Side-chain changes in a minibinder against a Pseudomonas DUF3077 protein

The binder covers a largely helical face of a DUF3077 domain-containing protein from Pseudomonas, together with an adjoining strand and loops. The surface mixes aliphatic and aromatic side chains with charged ones. All structures and binding outcomes described here are computed, and none is measured.

Target sequence: MNENTELKTIGYTPFNYSADRALFRVNGGVPIQEALERASDLLHLAHRLAEDAAFEKSTDRYACAAHFLLEMSKAVIDDVVKVITPRPAAESKKQSEAQ

Starting binder, 74 residues: DDDDDLSDDERRERNSARFIEAMYVVADIVEDRGDRRAASRLLRALALFPVEVEDPEAVEEFARIQRDLRRAAA

A model of the two together, with the target as the first chain:
Amino acid sequence: MNENTELKTIGYTPFNYSADRALFRVNGGVPIQEALERASDLLHLAHRLAEDAAFEKSTDRYACAAHFLLEMSKAVIDDVVKVITPRPAAESKKQSEAQ
Amino acid sequence: DDDDDLSDDERRERNSARFIEAMYVVADIVEDRGDRRAASRLLRALALFPVEVEDPEAVEEFARIQRDLRRAAA
Repeated sequence: MNENTELKTIGYTPFNYSADRALFRVNGGVPIQEALERASDLLHLAHRLAEDAAFEKSTDRYACAAHFLLEMSKAVIDDVVKVITPRPAAESKKQSEAQ
Repeated sequence: DDDDDLSDDERRERNSARFIEAMYVVADIVEDRGDRRAASRLLRALALFPVEVEDPEAVEEFARIQRDLRRAAA
């Protein structure tokens, strides 16, 4: 087996919905290791903001910012999960050829 | 309720403004704390999320956030 194909984001994972349609999406074609590192960065920041909100009362903006960072990170992870999740043989063949 | 009568364009502008405001809040916190690594992490992560080019005001504001983060990461 000589296929050394790097797995990459699909780019159709939406977030930040408006009227049942997303306004933003994860960028496609990003190596999944890099994408996961960026998701980890977003989670790190969201975690710190959530901690700040817990210790500083009446700071709803910290919680709001953490909410958006979590949504962004979740969208990246959901995109990666789609890439690595096994699919029916017909779909797997199509996806392998498209890469 | 006035929010129920928003057009699709008005919802897009509101949601873009909310996203940009949230990113300003995060950038402001990172800059205020002098946390260069957090600024660098956020800056790199933002490259994963293209903004729709049909909204030039949102594109300009997003670019402004990125410039602030570059300064904070230096």

Each mutant is built on and compared with the reference, the best binder so far, which is initially the starting design.

S16G+L46N comes out behind in the prediction. Binder position 16, in the first helix, loses a faint contact with target Leu23, while position 46, in the second, still only grazes target Met72. These contacts explain little, although glycine and asparagine may destabilize the helices.

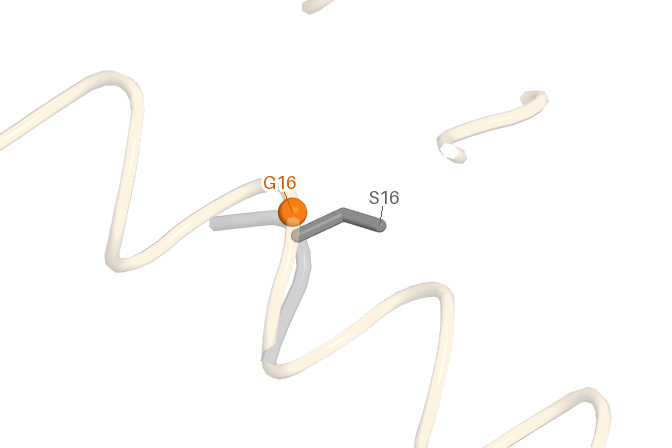
S16G is shown with the old binder laid onto the new pose, the old side chain gray and the new one orange; target residues, blue in other close-ups, are too distant to draw. In every panel, a dashed line is a polar contact in that particular model; the text follows the consensus of the predictions, so the two can differ.

With L42T+A45E, the modelled interaction gets much weaker. In the reference, binder Leu42 rests on target Leu45, and binder Ala45 on target Arg38 and Leu42. The mutant cannot be placed reliably, but glutamate plausibly crowds the alanine site while threonine offers less nonpolar surface.

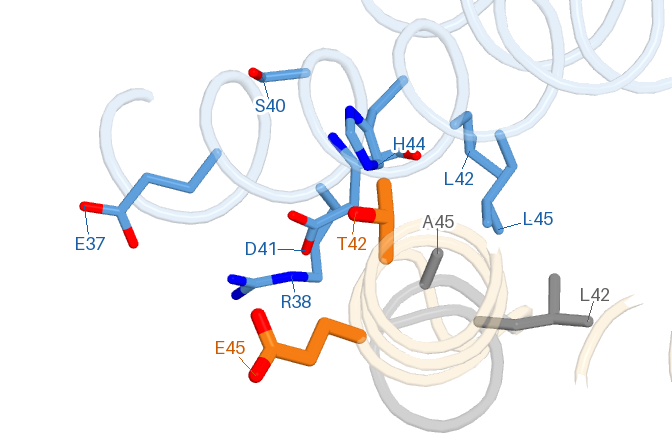
L42T+A45E is laid onto the earlier pose beside target Arg38, Asp41, Leu42 and Leu45.

R41W+L48F reduces predicted binding. Binder Trp41 still lies against target Asp41 and His44 but lacks the arginine's salt bridge to Asp41. Binder Phe48 reaches target Val26 and Ala35, while target Arg38 loses its packing with binder positions 44, 45 and 48. Either loss could be responsible.

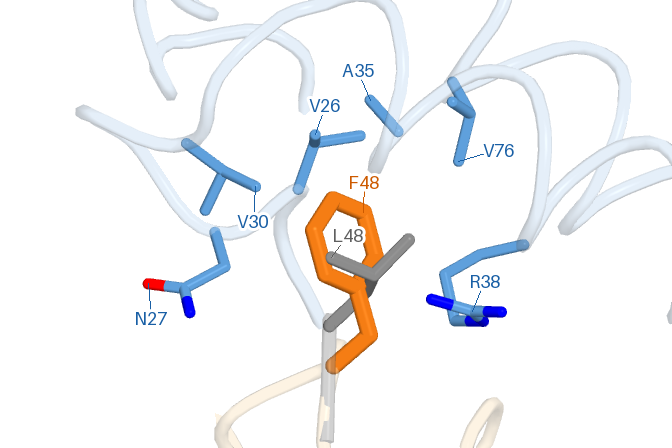
L48F is shown among target Val26, Asn27, Val30, Ala35, Arg38 and Val76.

N15M+D35Y is predicted to be harmful. Binder position 15 stays against target Leu23 but gives up a hydrogen bond to target Ser18. Binder Tyr35 finds no stable partner to replace the aspartate's salt bridge with target Arg48, so both mutations remove polar interactions.

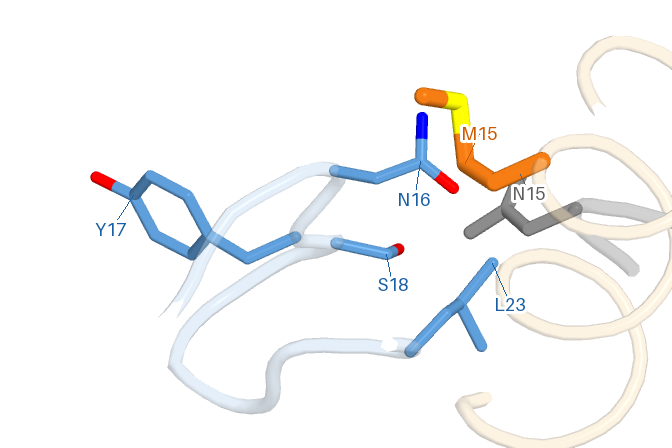
N15M appears with target Asn16, Tyr17, Ser18 and Leu23.

F19E+L48W falls far behind in the prediction. Binder Phe19 originally contacts target Phe24 and Met72, and binder Leu48 fits against target Val30, Arg38 and Val76. No dependable pose emerges for the mutant; a charge on a hydrophobic patch and an oversized ring are both possible causes.

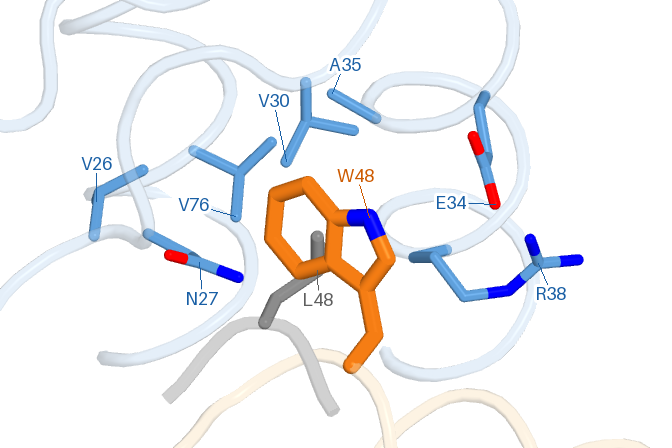
L48W is drawn with target Val26, Asn27, Val30, Arg38 and Val76.

Predicted binding is sharply reduced by L42K+R44N. The mutations replace the leucine covering target Leu45 and an arginine that pairs with target Asp41, albeit near the like charge of target Arg38. The mutant's placement is uncertain, so the loss of these contacts is only a likely explanation.

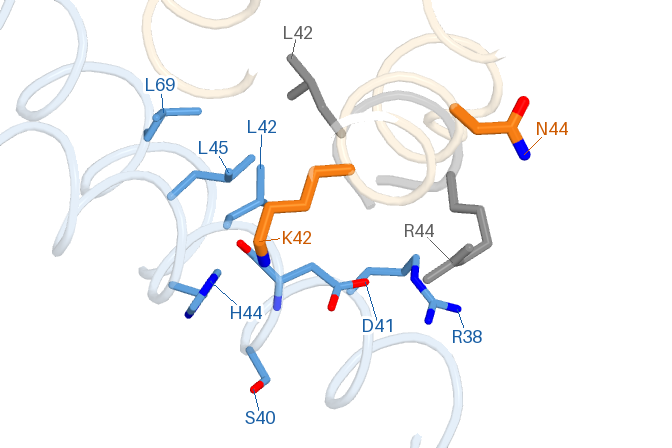
L42K+R44N is laid onto the earlier pose near target Arg38, Asp41, His44 and Leu45.

V25F strengthens the modelled interaction and is carried into the reference. Binder Val25 contacts target Arg61, whereas phenylalanine also reaches target Tyr62. A flat ring suits both neighbors, and this apparently outweighs the packing that binder Val26 and Ile29 lose with target Leu69 and Leu49, respectively.

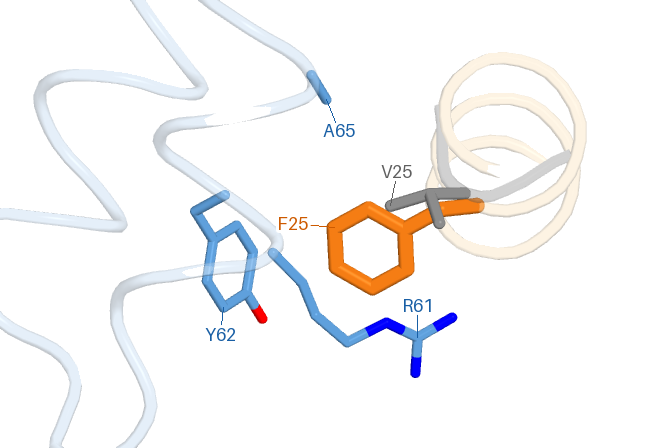
V25F is shown beside target Arg61, Tyr62 and Ala65.

N15Q leaves predicted binding essentially unchanged and is not retained. Both amides only brush the target around Asn16 and Phe68, so the extra length seems to matter little.

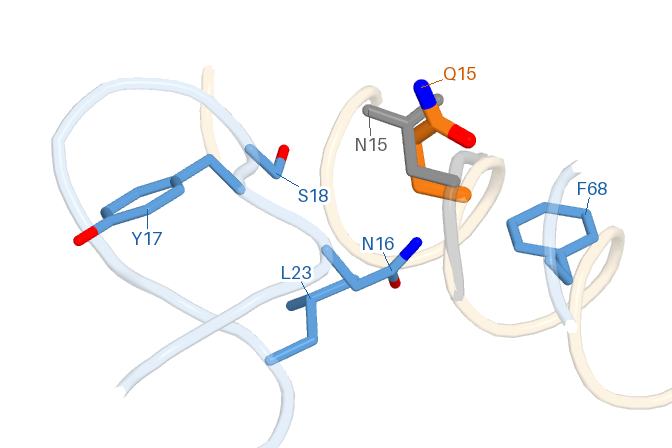
N15Q appears with target Asn16, Ser18, Leu23 and Phe68.

R12F+A45S comes out ahead in the prediction and becomes the reference. Binder Phe12 removes a positive charge beside target Arg21 and spreads over target Ser18, Arg21, Ala22 and Leu23; binder Asp9 now forms a salt bridge with that arginine. Binder Ser45 preserves the alanine's packing and adds a hydrogen bond to the backbone of target Arg38. Both changes look favorable, but their contributions cannot be separated.

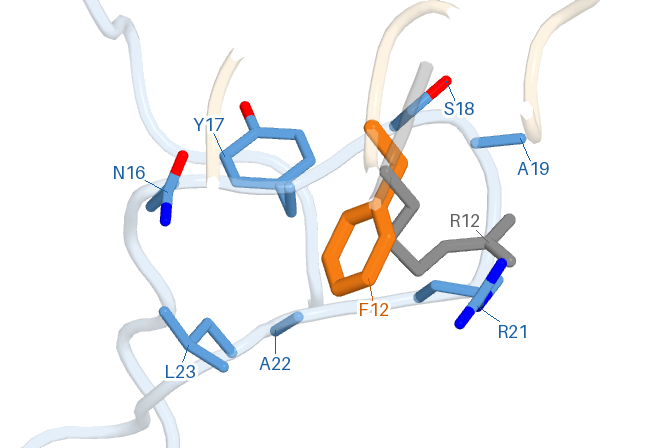
R12F is drawn with target Ser18, Ala19, Arg21, Ala22 and Leu23.

The modelled interaction gets weaker with F19V+E52V. Binder Val19 no longer reaches target Phe15 or Met72. Binder Val52 touches target Phe24 but lacks the glutamate's salt bridge to target Arg25 and its backbone hydrogen bond to target Leu23.

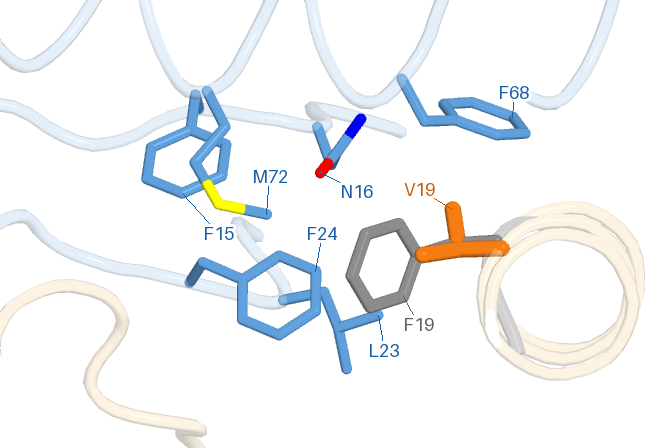
F19V is shown among target Phe15, Leu23, Phe24, Phe68 and Met72.

F25L is predicted to be harmful. Leucine contacts target Arg61 and Tyr62 just as phenylalanine does, which suggests that the ring's shape matters as well as its reach. Binder Asp8 also loses a backbone hydrogen bond to target Ser18.

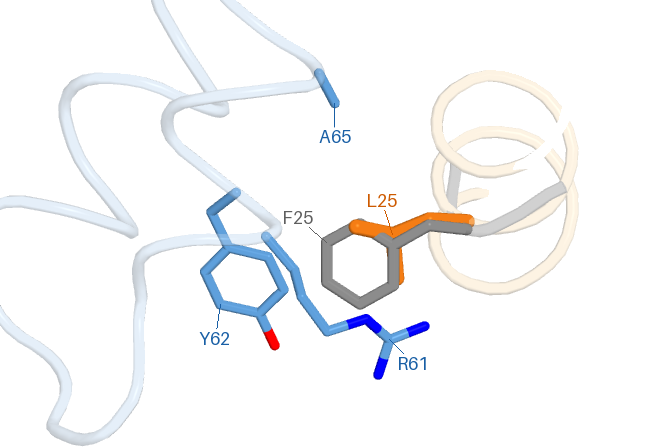
F25L appears beside target Arg61, Tyr62 and Ala65.

For E13Y+F49L, predicted binding is reduced. Binder Glu13 has no stable target partner, and tyrosine merely skims target Arg21. Binder Leu49 keeps target Phe15, Val26, Met72 and Val76 but loses target Phe24 and Leu42. Thinner packing may contribute in this pose, though neither mutation is isolated.

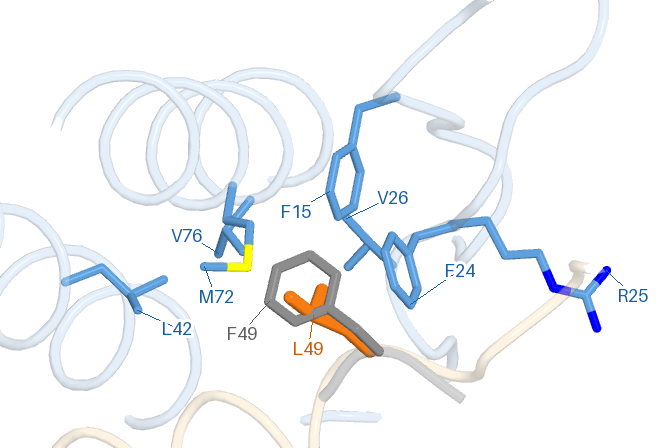
F49L is drawn with target Phe15, Phe24, Val26, Leu42, Met72 and Val76.

F19L weakens the modelled interaction. Like valine, leucine retains target Leu23, Phe24 and Phe68 but misses target Phe15 and Met72. This single mutation suggests that hydrophobicity alone is insufficient and that the ring is needed to span the patch.

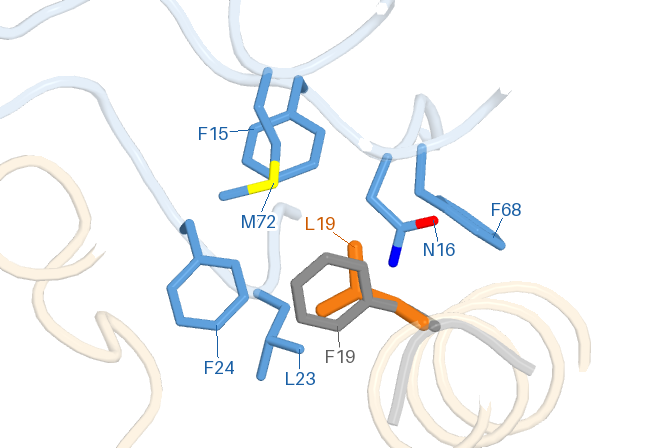
F19L is shown among target Phe15, Leu23, Phe24, Phe68 and Met72.

D8P+E52A is predicted to be harmless, with no clear gain, and the reference stands. Binder Pro8 keeps the backbone hydrogen bond to target Ser18 and adds contact with target Ala19. Binder Ala52 loses the salt bridge to target Arg25 but touches target Phe24 and, unlike valine, keeps the backbone bond to target Leu23. The salt bridge thus appears dispensable or compensated.

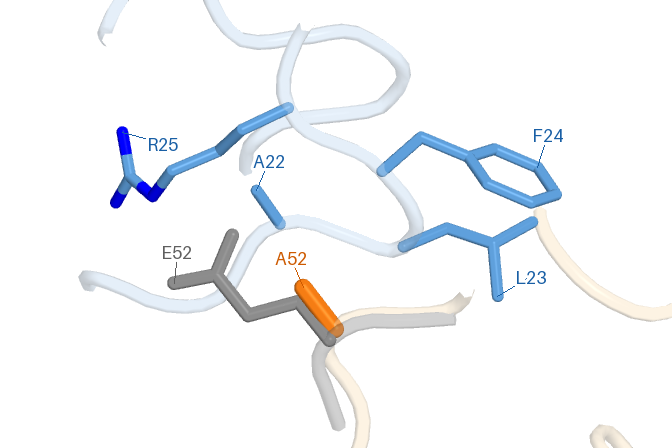
E52A appears with target Ala22, Leu23, Phe24 and Arg25.

F25Y comes out behind in the prediction. The ring still meets target Arg61 and Tyr62, and the contacts give no clear cause. The added hydroxyl may be costly to shield from water.

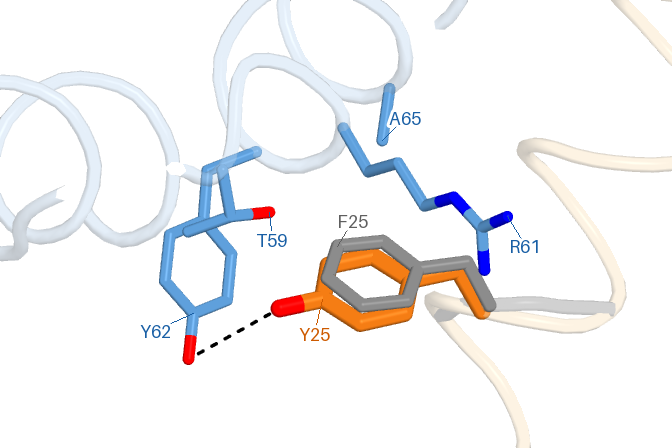
F25Y is drawn beside target Thr59, Arg61, Tyr62 and Ala65.

S45Q greatly reduces predicted binding. Glutamine remains against target Arg38 and Leu42 but lacks the serine's hydrogen bond to the Arg38 backbone. Nearby, binder Leu48 loses its backbone bond with target Asn27 and its contact with target Val30. Since alanine is tolerated without the serine's bond, excess size is the likelier problem.

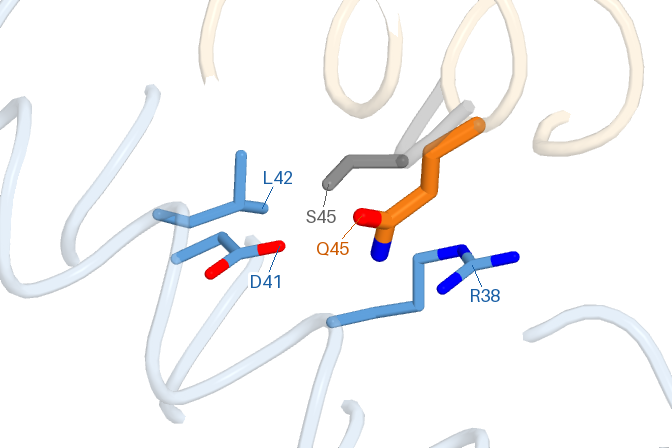
S45Q is shown with target Arg38, Asp41 and Leu42.

With E13A+F49L, predicted binding is improved, and both mutations are kept. Binder Ala13 makes no lasting target contact, and the pose shifts, leaving binder Leu49 on only target Leu42 and Met72. Binder Asp8, Ser16 and Leu42 gain packing with target Ala19, Leu23 and Asp41, respectively, while some other first-helix contacts lapse. Because F49L falls behind when paired with E13Y, leucine alone cannot be credited. Alanine may stabilize the helix or permit the shift, but the contacts do not settle this.

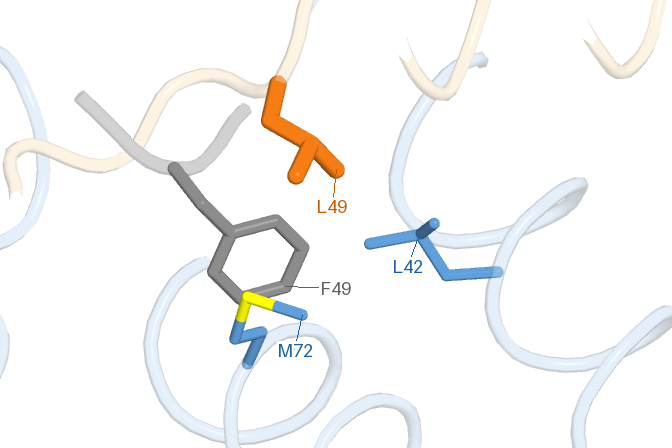
F49L is shown with target Leu42 and Met72, with the old binder laid onto the new pose.

This mutant is the best design overall. It carries R12F+E13A+V25F+A45S+F49L and comes out far ahead of the start in the prediction, with a confidently modelled interface.

Final sequence: DDDDDLSDDERFARNSARFIEAMYFVADIVEDRGDRRAASRLLRSLALLPVEVEDPEAVEEFARIQRDLRRAAA

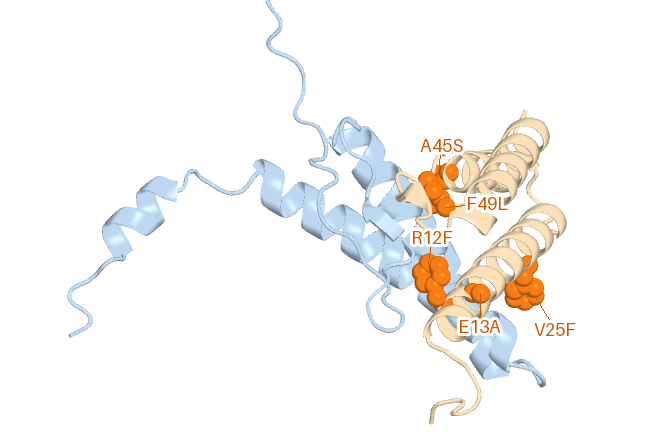
The final complex shows the target in pale blue, the binder in pale orange and the side chains that differ from the start as orange spheres.

Against this target, the predictions favor phenylalanines along the binder's first helix: at position 19 for the patch around target Phe24, Phe68 and Met72, at 25 for target Arg61 and Tyr62, and probably at 12 for the target loop around Arg21. On the second helix they favor a small residue at 45, where serine hydrogen-bonds to target Arg38 and Asp41 in the final model. Paired mutations also support keeping binder Leu42 against target Leu45, binder Arg41 opposite target Asp41, and leucine at binder position 48. Binder position 49 supplies a hydrophobic contact with target Met72, with leucine favored only alongside Ala13. Binder residues 50, 52 and 54 form backbone hydrogen bonds along the target segment from Leu23 to Asn27.

The predictions disfavor smaller aliphatic residues at binder positions 19 and 25, tyrosine at 25 and long side chains at 45. Less certainly, because the mutations come in pairs, they also argue against charge at 19, polar residues at 42 and bulky rings at 48.